Client: My target is the bacterial sulfur reduction protein DsrE: MNIEKVAFIVNETENCWQALRSAFGCMVDNLWCGVFFVGCNIEIHYSQLSEEEFREHLESFAVDFEAEIYTNVKADADKYDHVKYLSLEDMIPKIRTYQLIVPF

My starting antibody Fv is: VH: QITLKESGPTLVKPTQTLTLTCTVSGFDLSSRSVNWIRQPPGKALEWLGVIARNGFTDYNAAFMSRLTITKDNSKNQVVLTMNNMDPVDTATYYCARGLNPMSHSTLKYWGQGTLVTVSS VL: DIQMTQSPSSLSASVGDRVTITCKASQDIVEWLAWYQQKPGKAPKLLIYDASNRATGVPDRFSGSGYGTDFTFTISSLQPEDIATYFCQQGLDDTITFGQGTKLEIK

In silico complex, binder last:
């Protein structure tokens, strides 16, 4: 299978960390990944991580692996340096550049 | 200081294979994509392809049958190989890297370019 | 492929003039549009990214605007060193497409 680009769509805050971990796993397995947070907050709903540790993972994902991270919640885009705001309408053209869409 | 530098300049005869090496410094090839772009004299820039940090490649469909991009992370080298060169392939060839993670297709860092002349 | 059409193909203006160049995408590229300056014999230089953001070190006389399919690049007060060819480029996906260029000359 020639899947090279995978988009993760996250619409429940509880799944934020699980989705990021799954996207990270795909990037380690040589895929281009994007994560799209839709109508939910980016929160640390995972055990044992401090806010600082969570930010370090986001930075590694975005900077070290060149992954794209988007949200339609402006507060989260303002809070996290590597997360960009897009309205839901504007996400659609970007999502269409991906070959596989994985909902969380 | 991020830098990229193409080998050359190169004179190639028609039908021969072009090999260009882009040597990078100031970043790791294991963490960033590198693009190849060319510009025929007096004409628009043409994107040729990209090699991703993990070694995946994507090519402009117009060139994919004769174009190969490879790299050696430990040598900081990205290599463009283009078969069956023709006089219309005469151009300045550039390697380039994206601005940052969210703008990896926005080409901030360019090599100086190298002239490839295809002439009998 | 997303086609990028620039207008005009060439332009002549005086020092101090306001210069405007347009770029049209064949499909919605939201904000992922970059503008480059290229002087003879040199590599392109990034001026504007994401339609309106100036790259580091770019003078504020250079600006960009637009969204969707229609984009505008402006030099508010032309300087002699601004003689160059200017290109737009879409960056919505990893298949990069450039406009054909606008050659800017000073009268």
């Amino acid at each position: 299978m020639n899947i090279e680009k995978v988009a993760f769509i996250v619409n429940e805050t509880e799944n934020c960390w699980q989705a990021l971990r799954s996207a990270f796993g795909c990037m380690v397995d040589n895929l281009w990944c994007g994560v799209f947070f839709v109508g939910c907050n980016i929160e640390i709903h995972y055990s044992q991580l401090s806010e600082e540790e969570f930010r370090e993972h986001l930075e590694s994902f975005a900077v070290d692996f060149e992954a794209e991270i988007y949200t339609n919640v402006k507060a989260d885009a303002d809070k996290y340096d590597h997360v960009k705001y897009l309205s839901l309408e504007d996400m659609i053209p970007k999502i269409r550049t991906y070959q596989l869409i994985v909902p969380f | 200081q991020i830098t990229l530098k193409e080998s050359g300049p190169t004179l190639v005869k028609p039908t021969q294979t072009l090999t260009l090496t882009c040597t990078v410094s100031g970043f790791d090839l294991s963490s960033r994509s590198v693009n190849w772009i060319r510009q025929p004299p007096g004409k628009a820039l043409e994107w040729l392809g990209v090699i991703a940090r993990n070694g995946f490649t994507d090519y402009n469909a117009a060139f994919m049958s004769r174009l190969t991009i490879t790299k050696d992370n430990s040598k900081n080298q990205v290599v463009l190989t283009m078969n069956n060169m023709d006089p219309v392939d005469t151009a300045t060839y550039y390697c380039a890297r994206g601005l940052n993670p969210m703008s990896h297709s926005t080409l901030k860092y360019w090599g100086q370019g190298t002239l490839v002349t295809v002439s009998s | 492929d997303i086609q990028m059409t620039q207008s005009p193909s060439s332009l002549s203006a005086s020092v101090g003039d306001r210069v405007t160049i347009t770029c049209k995408a064949s499909q919605d590229i939201v904000e992922w549009l970059a503008w480059y300056q290229q002087k003879p014999g040199k590599a392109p230089k990034l001026l504007i990214y994401d339609a309106s953001n100036r790259a580091t070190g770019v003078p504020d006389r250079f600006s960009g605007s637009g969204y969707g399919t229609d984009f505008t690049f402006t030099i508010s007060s032309l300087q002699p060193e601004d003689i160059a060819t200017y290109f737009c480029q879409q960056g919505l996906d990893d298949t990069i497409t450039f406009g054909q260029g606008t050659k800017l000359e000073i009268k």

Where does it sit?

Consultant: Every structure and binding effect here is predicted by computation, not measured. H: and L: mark the binder's heavy and light chains, numbered sequentially; unprefixed residues are the target's. The heavy loops cover N30 to W32 and A62 to E68, while the light chain meets Y70, K84, L86 and the helical stretch from D90 to T97. Each trial is compared with the template, the best design so far.

Client: H:R53 lies against F65 and hydrogen-bonds to its backbone. Is H:R53F likely to hurt the interaction?

Consultant: No, it is predicted to help, and it enters the template. The phenylalanine gives up the hydrogen bond but touches W32, F65 and E66. A ring probably suits this aromatic patch better than a charged side chain.

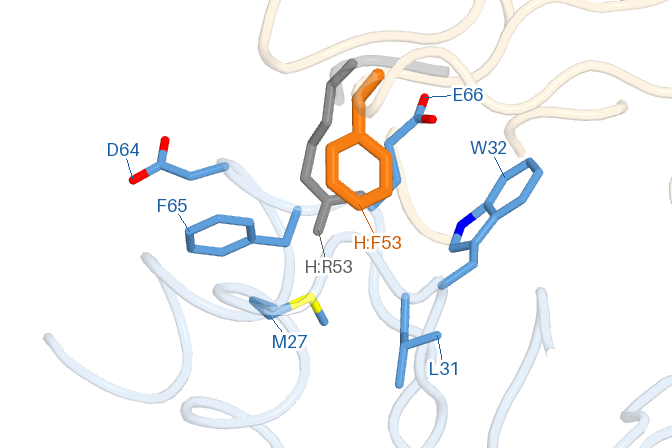
H:R53F near W32, F65 and E66, with the old side chain gray, the new one orange and target residues blue. Dashes in these pictures mark polar contacts in a single prediction; some don't hold up in repeat predictions, and the text doesn't count them.

Client: H:H104 rests on W32 and E66. What does H:H104K do to the strength of the complex?

Consultant: It strengthens it in the prediction, so it is carried forward. Lysine keeps both contacts and adds a hydrogen bond to the E66 backbone, probably thanks to its longer reach. Other contacts shift too, with H:F53 and H:N54 now meeting M27.

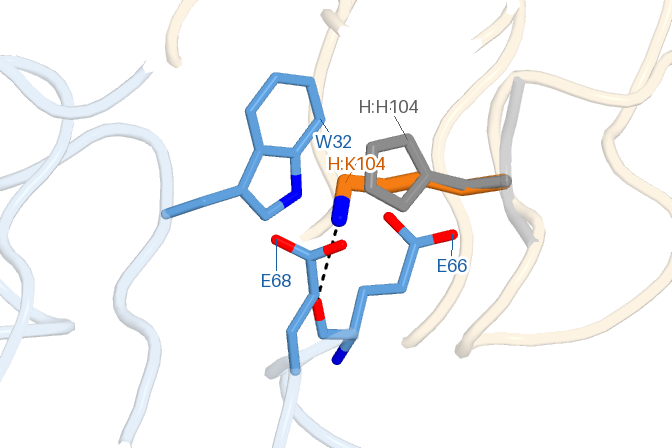
H:H104K beside W32, E66 and E68.

Client: H:F56 covers D29, N30 and L31. Is H:F56G worth synthesizing for tighter binding?

Consultant: No, it is predicted to bind far worse, and the template stays. No reliable pose emerges, so there are no new contacts to read. In this template, the ring may be needed to seat its loop.

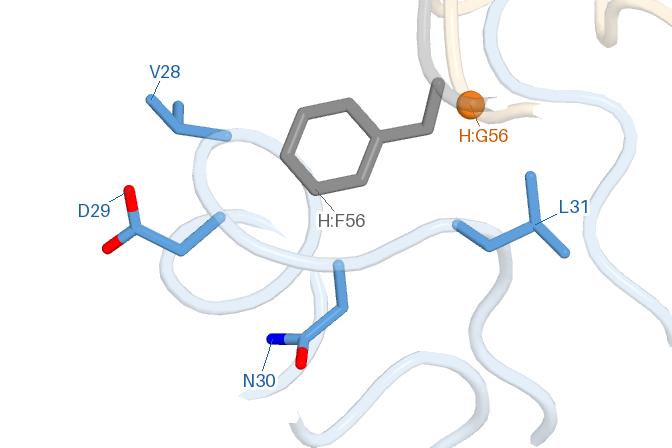
H:F56G laid onto the template's pose, near D29, N30 and L31.

Client: L:E31 forms a salt bridge with K84. Is L:E31Y a tighter or looser binder than the template?

Consultant: Neither; predicted affinity is about the same, so glutamate stays. Tyrosine leans on L86 instead, and that packing may offset the lost charge pair.

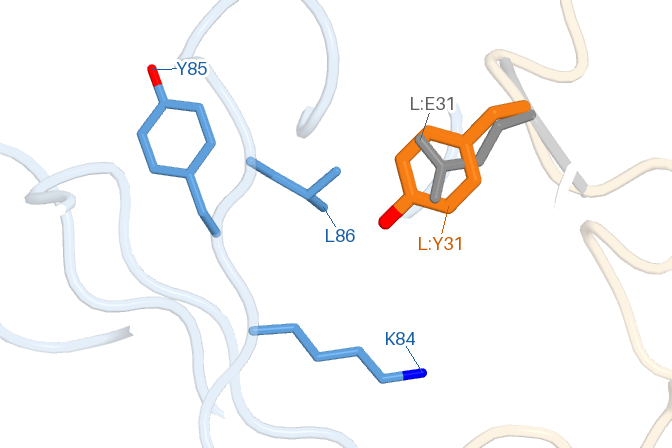
L:E31Y beside K84, Y85 and L86.

Client: H:S31 touches D64. Does H:S31L strengthen the binder's hold?

Consultant: No, predicted binding gets much weaker, and serine stays. Leucine still touches D64, so the contacts do not explain the drop. A bulky nonpolar group may be unwelcome beside that carboxylate.

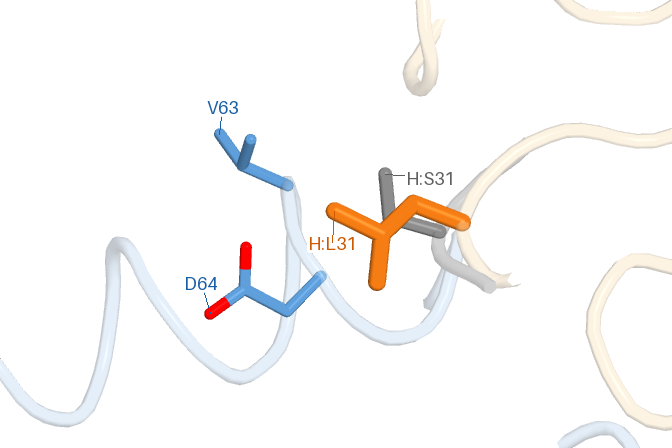
H:S31L next to V63 and D64.

Client: H:P101 sits against V63 and E66. Is H:P101V likely to hurt?

Consultant: Yes, a large loss is predicted, so proline remains. Valine touches A62 and E66 but leaves V63, while H:F53 and H:N54 lose M27. Proline's rigidity probably shapes CDR-H3 in a way that also positions the neighboring loop.

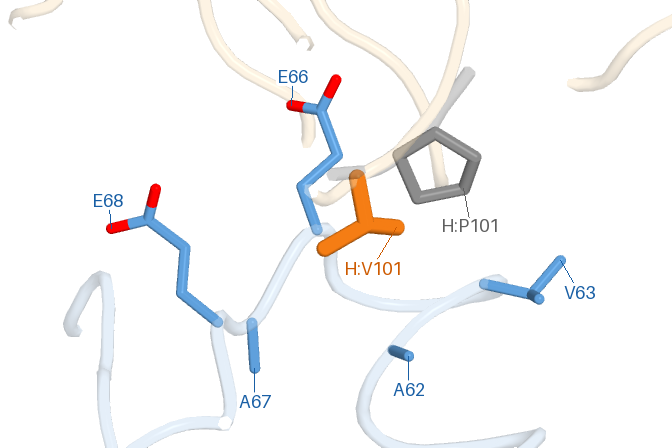
H:P101V near A62, V63 and E66.

Client: H:F56 covers D29 to L31, H:K104 meets W32 and E66, and L:W32 contacts Y70, L86 and K94. What do H:F56G, H:K104R and L:W32F together do to the complex?

Consultant: They are predicted to strengthen it, and all three enter the template. Arginine keeps lysine's contacts and adds a salt bridge with E68, although it approaches the positive K5. L:F32 keeps tryptophan's partners and adds K84, while H:G56 only grazes M1 and I3.

H:F56G was very unfavorable alone, so its effect seems to depend on context. Its loop may settle differently here, with H:A52 reaching I3. No single mutation can be given the credit.

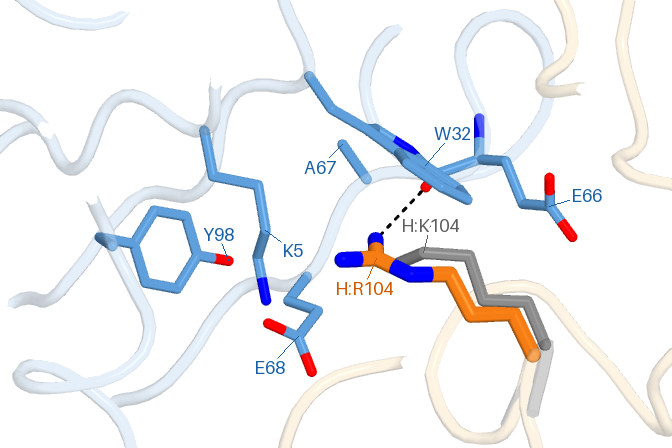
H:K104R among K5, W32, E66 and E68.

Client: L:F32 now nestles among Y70, K84, L86 and K94. Is L:F32I worth making?

Consultant: No, expected binding is far worse, so phenylalanine stays. Isoleucine makes no lasting target contact, and several heavy-chain contacts disappear too. A shorter, branched side chain probably cannot span this surface as a flat ring does.

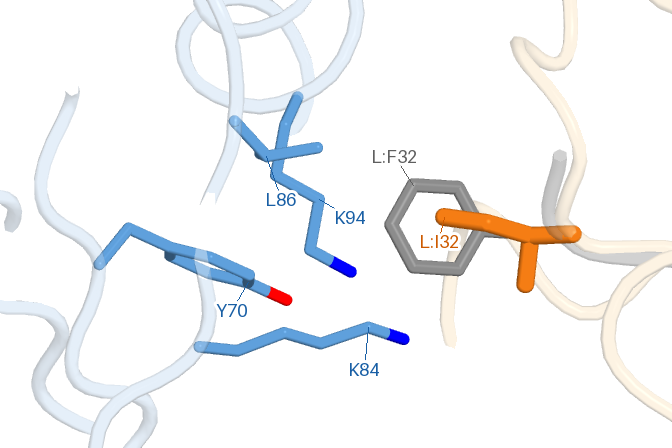
L:F32I with Y70, K84, L86 and K94.

Client: L:D50 makes a salt bridge with K84. Is L:D50V tighter or looser than the template?

Consultant: Much looser, by prediction, and it is set aside. Valine hardly reaches K84 and cannot pair with its charge, which is the likely cause. H:N54 also loses its hydrogen bonds to the D29 and L31 backbone.

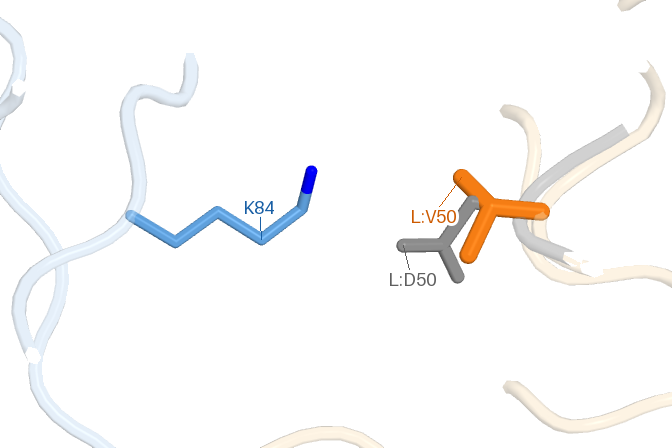
L:D50V beside K84.

Client: H:S33 touches W32 and hydrogen-bonds to E66 through both backbone and side chain. Does H:S33G strengthen the hold?

Consultant: No, modelled binding gets weaker, so serine is kept. Glycine retains only the backbone bond, which suggests that serine's hydroxyl bond and its fit against W32 are useful.

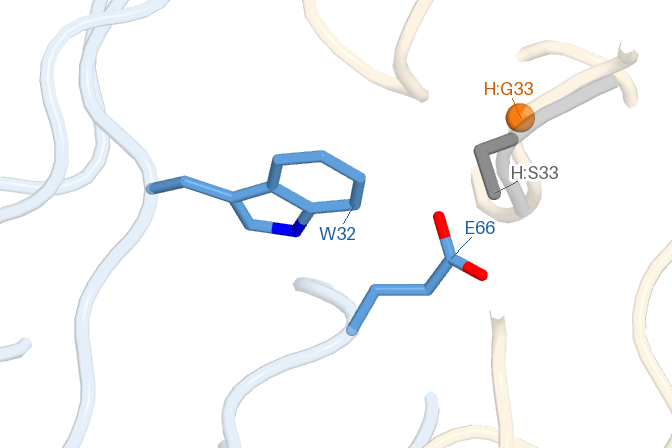
H:S33G near W32 and E66.

Client: H:T57 makes backbone-to-backbone hydrogen bonds with M1 and I3, L:D28 grazes P93, and L:F32 contacts Y70, K84, L86 and K94. Is combining H:T57F, L:D28K and L:F32E likely to hurt?

Consultant: Yes, it is predicted to weaken binding, and the template stands. H:F57 lies on M1 and N2 and keeps the I3 bond. L:K28 forms a salt bridge with E89, and L:E32 forms one with K94 but sits near the negative E68. Losing the ring at L:32 may outweigh the new charge pairs, though this trial cannot separate the effects.

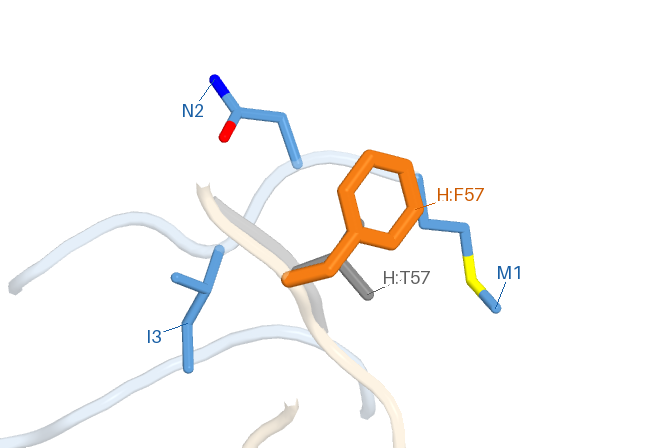
H:T57F alongside M1, N2 and I3.

Client: H:S30 skims D64, L:L92 rests on K94 and T97, and L:D94 pairs with K5. What do H:S30G, L:L92R and L:D94Y do to the strength of the complex?

Consultant: They weaken it greatly in the prediction, so none is kept. Glycine still skims D64. Arginine keeps a backbone hydrogen bond to K94 but packs against P93 and T97, and tyrosine touches K5 and W32 without the salt bridge. Removing an acid and adding a positive charge near two target lysines plausibly hurts, but the blame cannot be assigned to one mutation.

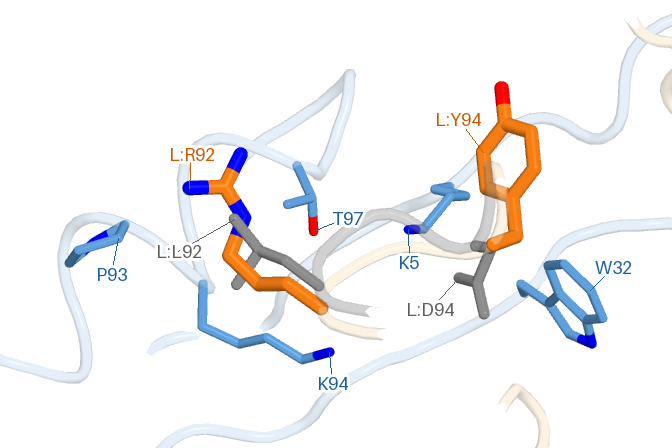
L:L92R and L:D94Y with K5, W32, P93, K94 and T97.

Client: H:S33 meets W32 and E66, H:N54 bonds to the D29 and L31 backbone, and H:M102 lies across E68, I69, Y70 and H82. Is a variant with H:S33N, H:N54D and H:M102P worth synthesizing?

Consultant: No, it is expected to bind far worse, and the template is unchanged. Its placement is too uncertain for contacts to explain why. In general, aspartate lacks asparagine's hydrogen-bond donor, proline restricts a loop, and asparagine needs more room than serine; any of these could matter.

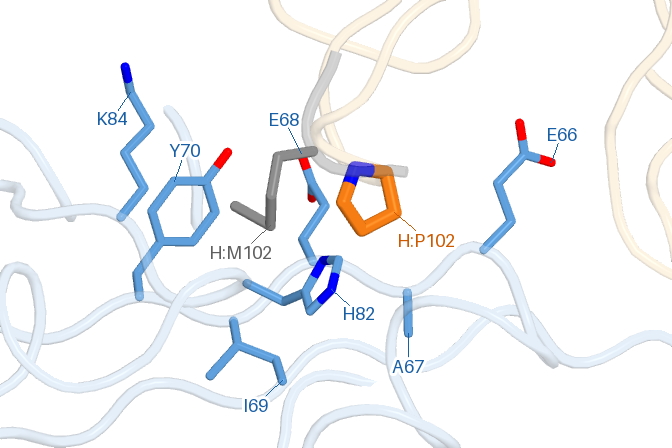
H:M102P laid onto the template's pose, near E68, I69, Y70 and H82.

Client: L:L92 packs against K94 and T97, and its backbone bonds to K94. Is L:L92V alone tighter or looser?

Consultant: It is predicted to be much looser, so leucine stays. Valine has no stable contact with the target, and the salt bridge between H:R104 and E68 also goes. Leucine's extra reach probably helps seat the whole Fv.

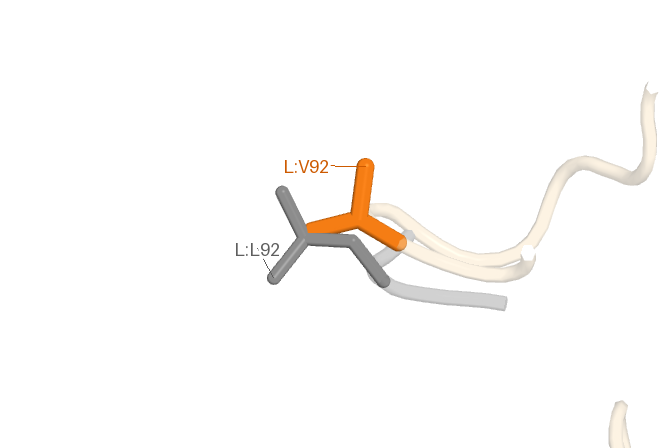
L:L92V with the template laid onto the variant's pose and no target residue near enough to draw.

Client: H:S30 only brushes D64. Does H:S30R strengthen the hold?

Consultant: No, computed binding stays roughly where it was, and serine remains. Arginine also just brushes D64, without a salt bridge. The position is probably too peripheral for an opposite charge to help.

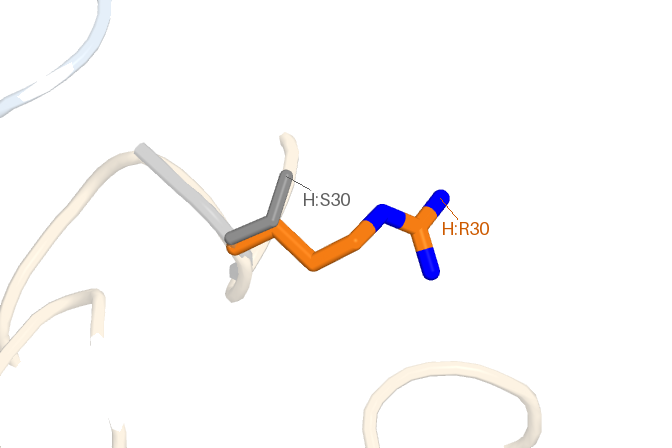
H:S30R, with no target residue near enough to draw.

Client: Which design comes out best overall?

Consultant: The one carrying H:R53F, H:F56G, H:H104R and L:W32F, which is predicted to bind far better than the start and has a confidently modelled interface: VH: QITLKESGPTLVKPTQTLTLTCTVSGFDLSSRSVNWIRQPPGKALEWLGVIAFNGGTDYNAAFMSRLTITKDNSKNQVVLTMNNMDPVDTATYYCARGLNPMSRSTLKYWGQGTLVTVSS VL: DIQMTQSPSSLSASVGDRVTITCKASQDIVEFLAWYQQKPGKAPKLLIYDASNRATGVPDRFSGSGYGTDFTFTISSLQPEDIATYFCQQGLDDTITFGQGTKLEIK

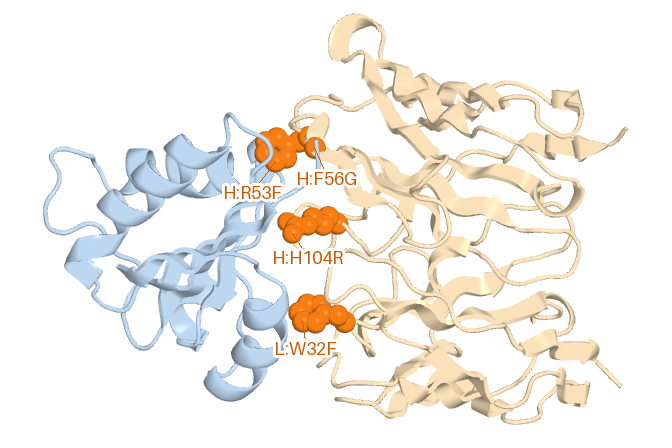
The whole final complex, with the target pale blue, the binder pale orange and side chains that differ from the start as orange spheres.

Client: What does this target want from a binder?

Consultant: On the heavy chain, the predictions favor an aromatic ring at H:53 against M27, W32 and F65, and a long positive side chain at H:104 that reaches the E66 backbone, with arginine also pairing with E68. They favor keeping serine at H:31 and H:33 beside the acids D64 and E66, and proline at H:101.

On the light chain, they favor an aromatic ring at L:32, leucine at L:92 and aspartate at L:50 facing K84. Keeping L:D94 opposite K5 looks sensible, as does keeping H:N54 and H:M102, though these were changed only in combinations.

They argue against valine or isoleucine in place of the anchors where those were tried, against leucine beside D64, and against glycine at H:56 without its accompanying mutations. The single mutations at H:30 and L:31 make little predicted difference.